# An antibody Fv against an aspartate/glutamate/uridylate kinase domain-containing protein

The surface covered by this antibody Fv was a patch of helices and adjoining loops, mixing hydrophobic side chains, charged groups and exposed backbone. It belonged to an aspartate/glutamate/uridylate kinase domain-containing protein from Gammaproteobacteria. Every complex described here was modeled, and every binding outcome was a prediction rather than a measurement.

Target sequence: MSLTVIKLGGSLMRSSELQYWLNSIFQVKRNSILILVPGGGEFADSIRKIQNNSNFNDEIAHKLALLAMAQYGYFLTSINSNIKIIRNINNLSVKKDSYNSYLWLPDSLLDDSLEIPKTWDITSDSISLWLATKLFAKKLIIIKSKKITLNKSKITEHGQSNDLDKGFASMHEKYQGDLFCLHKSEYNKLESILSEK

Starting Fv: VH: EVQLVESGGDLVKPGGSLKLSCAASRFTFSESNFSWVRQTPDKRLEWVATIHAFLGLTYYPDSVKGRFTISRDNAKNTLYLQMSSLRSEDTAMYYCARLDVIPILYWGQGTSVTVSS VL: DVVMTQTPLSLPVSLGDQASISCRSSQSLLRSNGINYLHWYLQKPGQSPKVLMYKASKRASGVSDRFSGSGSGTDFTLKISRVEAEDLGVYFCSQNLFGVATFGAGTKLELK

Modelled complex:
Amino acid sequence: MSLTVIKLGGSLMRSSELQYWLNSIFQVKRNSILILVPGGGEFADSIRKIQNNSNFNDEIAHKLALLAMAQYGYFLTSINSNIKIIRNINNLSVKKDSYNSYLWLPDSLLDDSLEIPKTWDITSDSISLWLATKLFAKKLIIIKSKKITLNKSKITEHGQSNDLDKGFASMHEKYQGDLFCLHKSEYNKLESILSEK
Amino acid sequence: EVQLVESGGDLVKPGGSLKLSCAASRFTFSESNFSWVRQTPDKRLEWVATIHAFLGLTYYPDSVKGRFTISRDNAKNTLYLQMSSLRSEDTAMYYCARLDVIPILYWGQGTSVTVSS
Amino acid sequence: DVVMTQTPLSLPVSLGDQASISCRSSQSLLRSNGINYLHWYLQKPGQSPKVLMYKASKRASGVSDRFSGSGSGTDFTLKISRVEAEDLGVYFCSQNLFGVATFGAGTKLELK
């Protein structure tokens, strides 16, 4: 039974493609585990704007960003009634030929003792990579509104990809699975990617 | 300095059972993945089991599936391998190993298991 | 399963010789991040295996620069520029992606 982490970018919040993605993830029986990570979207953007006008530090901003990702996650449940929410990954119930797709709410990371740096250099892309690394995921799929071409040597050497956060490059060397970056329009490619070995 | 010390190896008759332990220290046990790897008398290395830190998932090759059970006790920083229905082919030195995120195996000292009439 | 084929199985040498060990995998060990997840372990007599090289070409801490690793995808090589007595033992190539490890059969480096 393989595990795939899918990060659904917050920039899809206003896109017509969003419902097709959610249907593809949550309404198909599979012999695999899909963990959806919500982006921060407009909720996280608001926190960045507020921080620019206020004196709160990056540690607080990181906590607010995790809450923003959870807010976007709850918004997704308003669009698709089949979404199964989890907070603690250890509570997964996995069955063959069943609906094993879950939406993970990352505000469960608000507790102490986390490995992830609590700065704006760490965002939903880096949290998705951290989760994929910890779970030995075979695939990480990042869905964005802009097409992204990852240069793996640039990411591992310098963290230079402007389309991904800076913390992503430092974590990428720990992730042993495959990485896919998809445009929001490419929802029809999901099944072929999940079928790859 | 990570430290892994196996124990519980013994001489056992075919069909018998044995439980191996691996005491771990000097790292965060509850966040680590672990494997058991055995070295048969011909010096070949064979993976036996893996336990995942976060999912509680366990993995086994077909040669031991259904007979061996890997488990962990995070409160005691101890990894276990419960072996049942032992066969002569299970005779080996058994190592526990921490599996880091690269991933590289960091091996313990080993404990010897002999299955013989 | 990823099958690891290691040659030679026995490599008799004289001290000071150059030595070369080959490892071939049945599937590519080059992942999408550009990293080859192929490792080399040395098991000296009476000891457990210890990492010697990782990610195909990186030396583990404390390993002499006489050791070098190369290769990508399915074909990998470990070289020793000048064999010394402390290099004798059994060399294993390995992969352990996703917690499933497979190993070459080993190469015994021994004196002629």

Binder residues are marked HC (heavy chain) or LC (light chain), and unmarked residues belong to the target. Numbering is sequential along each chain and follows no antibody scheme. Each step was made on, and compared with, the best design so far, called the parent.

## The CDR3 loops and their neighbors

Step 1 made the replacement HC V101D in CDR-H3, where the valine had rested against T133 and K174. It was predicted to be beneficial, and this design became the parent. The aspartate kept both contacts and formed salt bridges with K134 and K174. Pairing with the lysines probably outweighed the cost of bringing a negative charge near E115.

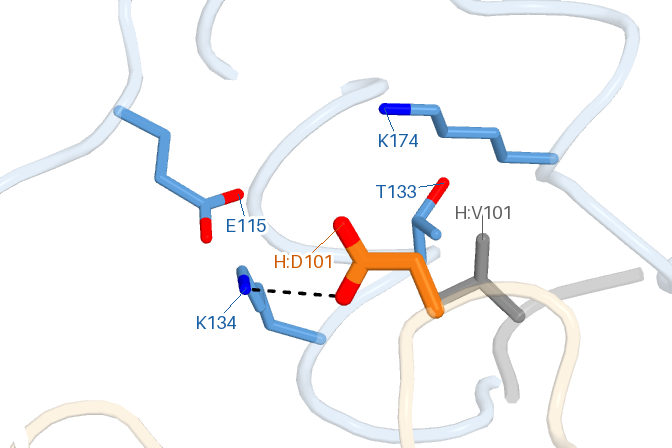
HC V101D is shown with the old side chain in gray, the new one in orange, and target residues E115, T133, K134 and K174 in blue. In every panel, a dashed line is a polar contact in that particular model; a bond that most other predictions lack is treated as absent in the text.

Step 2 combined HC F54Y in CDR-H2 with LC F98L in CDR-L3. HC F54 had touched I89, W130 and K134, while LC F98 had lain across F136, A137, K138, Q176 and G177, its backbone hydrogen-bonded to Q176. The variant was predicted to bind worse and was dropped. The tyrosine sat against I89, N90 and L135, and the leucine reached only F136 and K138. Leucine may have been too small to span both target loops, though either replacement could have caused the loss.

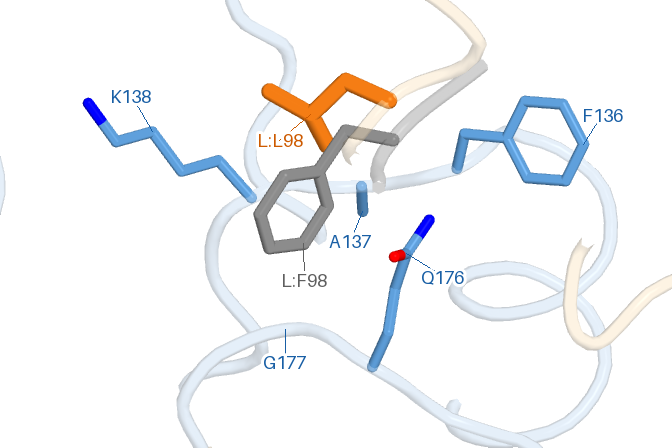
LC F98L is shown with target residues F136, A137, K138, Q176 and G177.

Step 3 paired LC Y37L in CDR-L1 with LC G99Y in CDR-L3. LC Y37 had hydrogen-bonded to the E173 backbone and leaned on Q176, and the glycine had only grazed F136. By the model, this design was far less likely to bind, so the parent stayed. The Fv could not be placed reliably, leaving no new contacts to interpret. The lost hydroxyl and the extra bulk in place of glycine were both plausible causes.

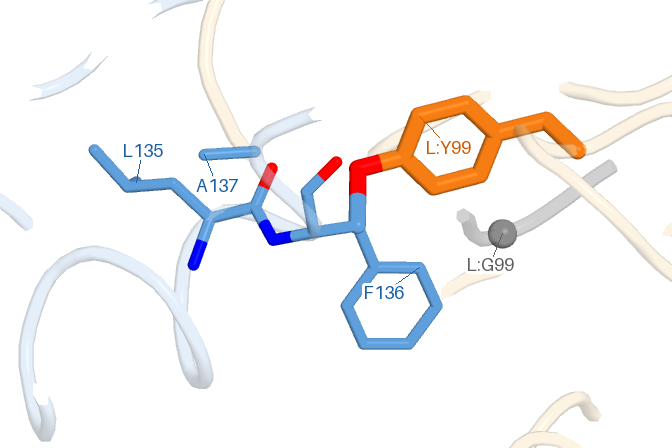
LC G99Y is shown beside target residues L135, F136 and A137.

## The heavy-chain rim near L92 and E115

Step 4 introduced HC S30T in CDR-H1 and HC G56T in CDR-H2. The serine had made no lasting contact with the target, and the glycine had just reached L92. The pair was predicted to be neutral and was not kept. HC T30 remained unengaged, HC T56 hydrogen-bonded to the L92 backbone, and HC F54 gained a main-chain bond with N90. The contacts did not explain why these added bonds brought no predicted gain.

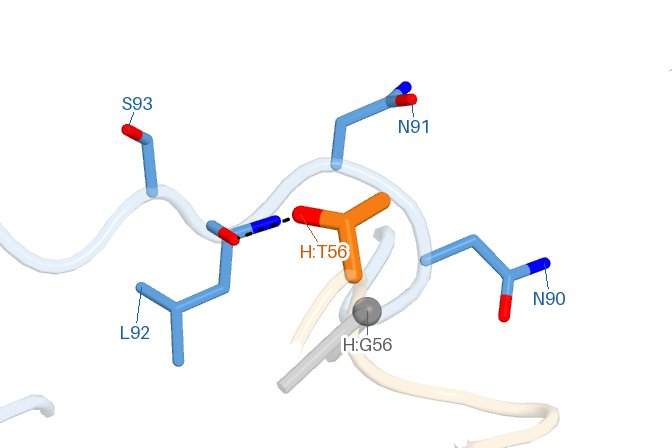
HC G56T is shown with target residues N90, N91, L92 and S93.

Step 5 tried HC E31I with HC A53Y. The glutamate had hydrogen-bonded to S113 and contacted L114, close to the like charge of E115, while the alanine had brushed I89. These replacements were expected to hurt and were discarded. The isoleucine only skimmed E115, the tyrosine hardly met K134, and HC L55 lost its contact with target I35. A hydrogen bond had apparently been given up for side chains that found little to pack against.

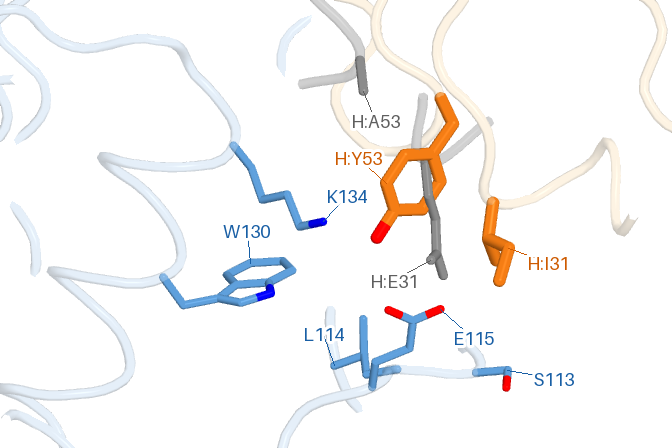
HC E31I and HC A53Y are shown with target residues S113, L114, E115, W130 and K134.

## The target stretch from H172 to G177

Step 6 made two CDR-L1 replacements, LC S32H and LC Y37N. The serine had sat at the fringe of G177 and D178, and the tyrosine had engaged Q176 and the E173 backbone. The combination was predicted to be strongly deleterious, and the parent stood. The histidine contacted K152 and H172 and bonded to the G177 backbone, but the asparagine scarcely reached Q176, and LC F98 lost its backbone bond to that residue. Together with step 3, this suggested that the tyrosine's reach mattered, although it was never replaced alone.

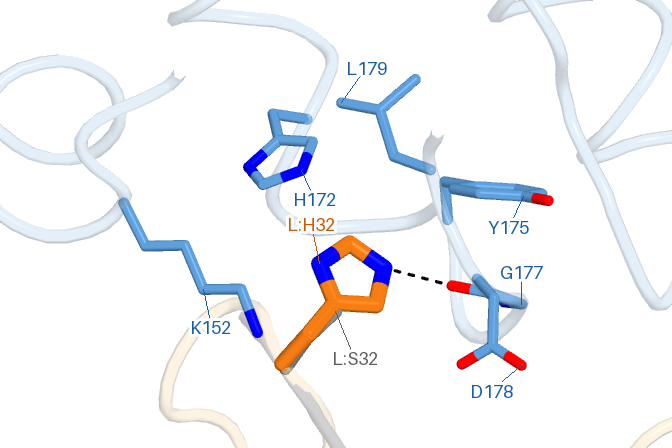
LC S32H is shown with target residues K152, H172, Y175, G177, D178 and L179.

Step 7 combined HC D101N with LC N33G. The aspartate had paired with K134 and K174, and LC N33 had hydrogen-bonded to the backbone of H172 and Y175. This variant was predicted to bind much worse and was set aside. Modeling gave no dependable arrangement of the complex. An amide cannot form salt bridges and glycine has no side chain to offer, so two polar anchors had probably been weakened at once.

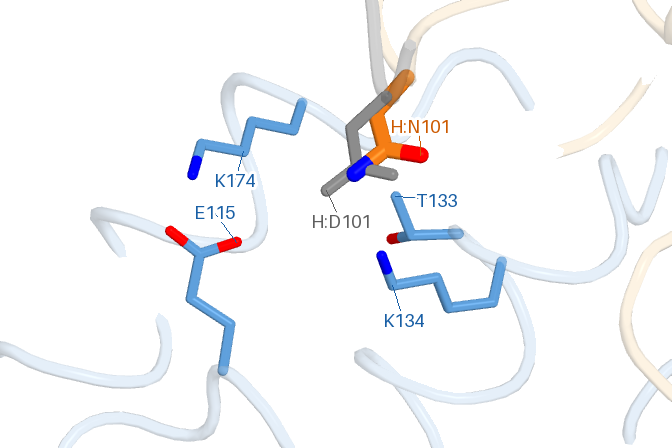
HC D101N is shown among target residues E115, T133, K134 and K174.

## The surface around L135 and F136

Step 8 brought together HC E31N and HC H52T. The glutamate had contacted S113 and L114 near E115, and the histidine had packed against L135 and F136 while bonding to the L135 backbone. The pair was predicted to be helpful, and both replacements entered the parent. The asparagine touched S113 only lightly, and the threonine retained the packing against L135 and F136. HC Y59 now bonded to the L135 backbone, and HC L57 settled onto L92 and L135. Less repulsion from E115, a better fit of CDR-H2 around a smaller residue, or both could have been responsible.

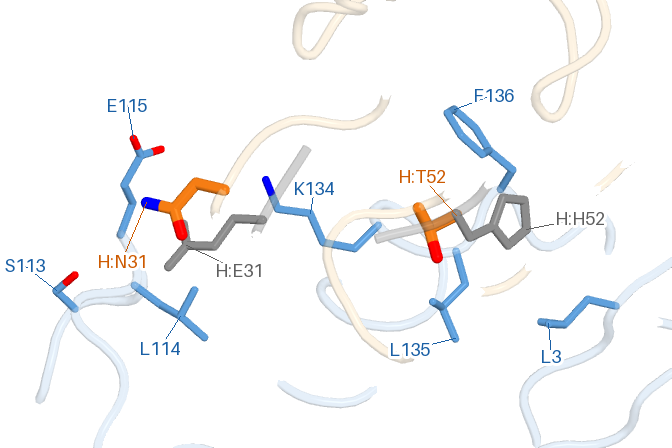
HC H52T and HC E31N are shown with target residues L3, S113, L114, E115, K134, L135 and F136.

Step 9 tested HC T52Q with HC F54Y. In the new parent, the threonine had lain against L135 and F136, and the phenylalanine against W104, L109, W130 and L131. The model made this design less likely to bind, and it was not carried forward. The glutamine kept the threonine's contacts and added a bond to the L135 backbone, but HC L57 lost L135, and the tyrosine lay against I89, W130 and K134. The added hydroxyl may have been poorly suited to the hydrophobic cluster, or the longer glutamine may have disturbed the loop.

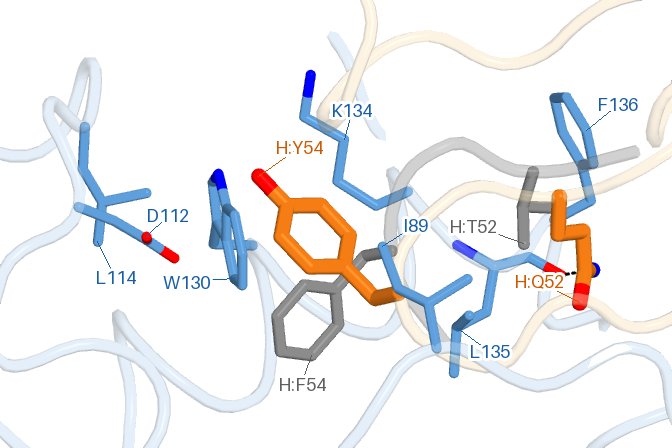
HC F54Y and HC T52Q are shown with target residues including I89, W130, K134, L135 and F136.

Step 10 joined LC I35A to LC F98L. The isoleucine had made only a glancing contact with E173, whereas the phenylalanine had bridged from F136, A137 and K138 to Q176 and G177. The change was predicted to be harmful, leaving the parent in place. The alanine had no stable contact. The leucine kept the backbone bond to Q176 but lost A137 and G177, and LC N96 lost its own bond to Q176. As in step 2, leucine covered less of the target than the flat ring had, a likely but unisolated cause.

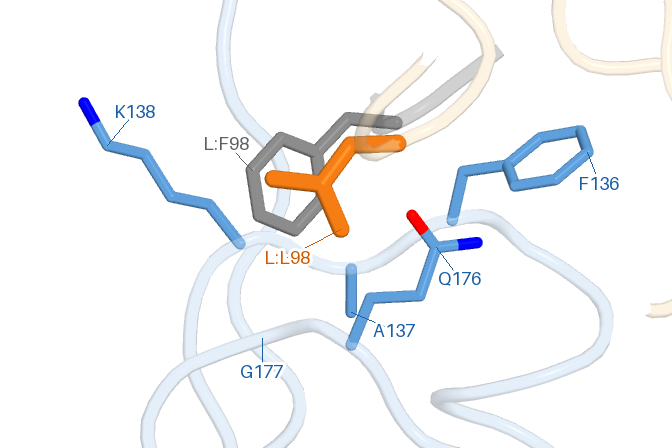
LC F98L is shown against target residues F136, A137, K138, Q176 and G177.

## CDR-H2 and the CDR3 loops, from I86 to Q176

Step 11 paired HC F54Y with LC G99W. The phenylalanine had sat among W104, L109, W130 and L131, and the glycine had been at the edge of F136. This pair was expected to hurt badly and was rejected. The Fv shifted on the target, with the tryptophan on L135 and F136 and the tyrosine on I89, N90, K134 and L135. HC N33 and HC T52 both lost F136, suggesting that the bulky indole had displaced the heavy chain there.

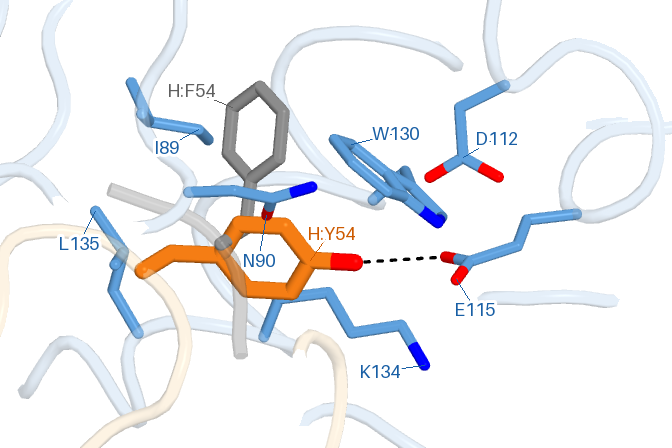
HC F54Y is shown with target residues including I89, N90, W130, K134 and L135.

Step 12 introduced two tryptophans, HC F54W and LC L97W. HC F54 had occupied the same cluster around W130, and LC L97 had lightly touched Q176. Binding was predicted to be worse, so neither was retained. HC W54 contacted I89, W130, L131 and L135 and bonded through its backbone to N90, while LC W97 lay on K138 and Q176. The Fv again moved, and the HC L57 and HC Y59 contacts gained in step 8 disappeared. Accommodating the larger rings seemed to cost more than they contributed.

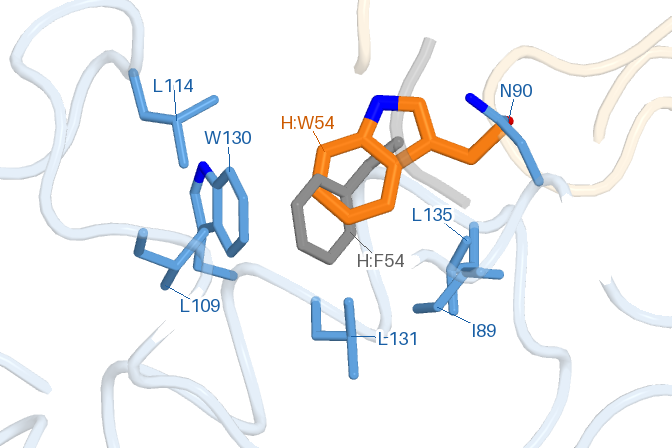
HC F54W is shown with target residues including I89, N90, W130, L131 and L135.

Step 13 was a single CDR-H3 replacement, HC I102S, at a residue that had only grazed Q176. It was predicted to be harmless but no improvement, and the parent was kept. The serine was just as marginal to the interface, with small contact changes elsewhere. This side chain probably contributed little, whether hydrophobic or polar.

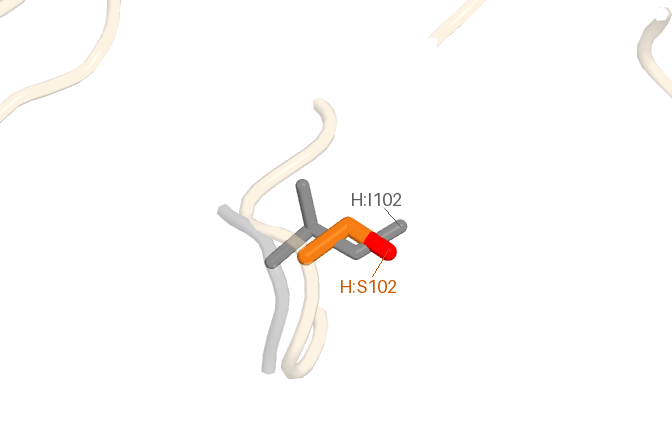
HC I102S is shown with no target residue close enough to be drawn.

Step 14 combined HC L55F with LC G99E. The leucine had packed against I86 and L135, and the glycine had brushed F136. The design was predicted to bind far better and became the parent. The phenylalanine kept the leucine's contacts and added R87, N88, L92, W104 and L131, while its backbone bonded to the backbone of N88, N90 and L92. The glutamate lay against F136 and formed a salt bridge with K138. Fuller hydrophobic packing and a new charge pair were both credible reasons, and their shares could not be separated.

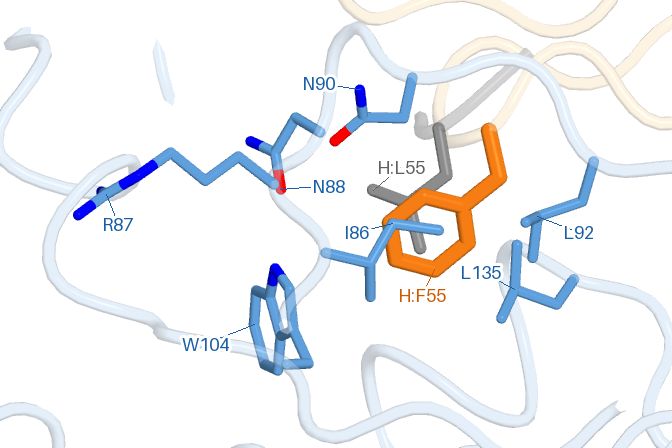
HC L55F is shown with target residues I86, R87, N88, N90, L92, W104 and L135.

## The whole interface

The best design came from step 14 and was predicted to bind far better than the starting Fv. It carried HC E31N, HC H52T, HC L55F, HC V101D and LC G99E, and its interface was modeled with confidence.

Final Fv: VH: EVQLVESGGDLVKPGGSLKLSCAASRFTFSNSNFSWVRQTPDKRLEWVATITAFFGLTYYPDSVKGRFTISRDNAKNTLYLQMSSLRSEDTAMYYCARLDDIPILYWGQGTSVTVSS VL: DVVMTQTPLSLPVSLGDQASISCRSSQSLLRSNGINYLHWYLQKPGQSPKVLMYKASKRASGVSDRFSGSGSGTDFTLKISRVEAEDLGVYFCSQNLFEVATFGAGTKLELK

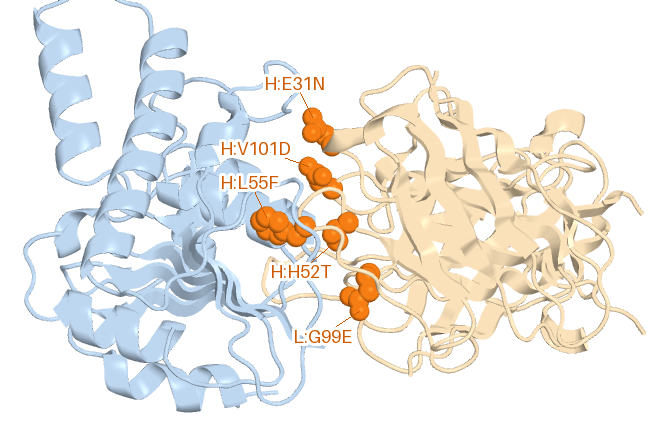
The final complex is shown with the target in pale blue, the binder in pale orange, and side chains that differ from the start as orange spheres.

The predictions favored acidic side chains facing the target's lysines. Aspartate at HC 101, beside K134 and K174, was the only improvement traced to a single replacement, and glutamate at LC 99 made a similar pairing with K138. They also favored phenylalanine at HC 54 by W130, at HC 55 among I86, L92, W104, L131 and L135, and at LC 98 between F136 and G177. LC R31, LC N33 and LC Y37 supplied hydrogen bonds to the exposed backbone from H172 to Q176. A neutral polar residue at HC 31 and a small one at HC 52 were favored as a pair.

The predictions disfavored designs with tyrosine or tryptophan at HC 54 or LC 99, leucine at LC 98, a shorter residue at LC 37, or the joint loss of HC D101 and LC N33. Each of these warnings came from paired replacements, so none could be pinned on one position.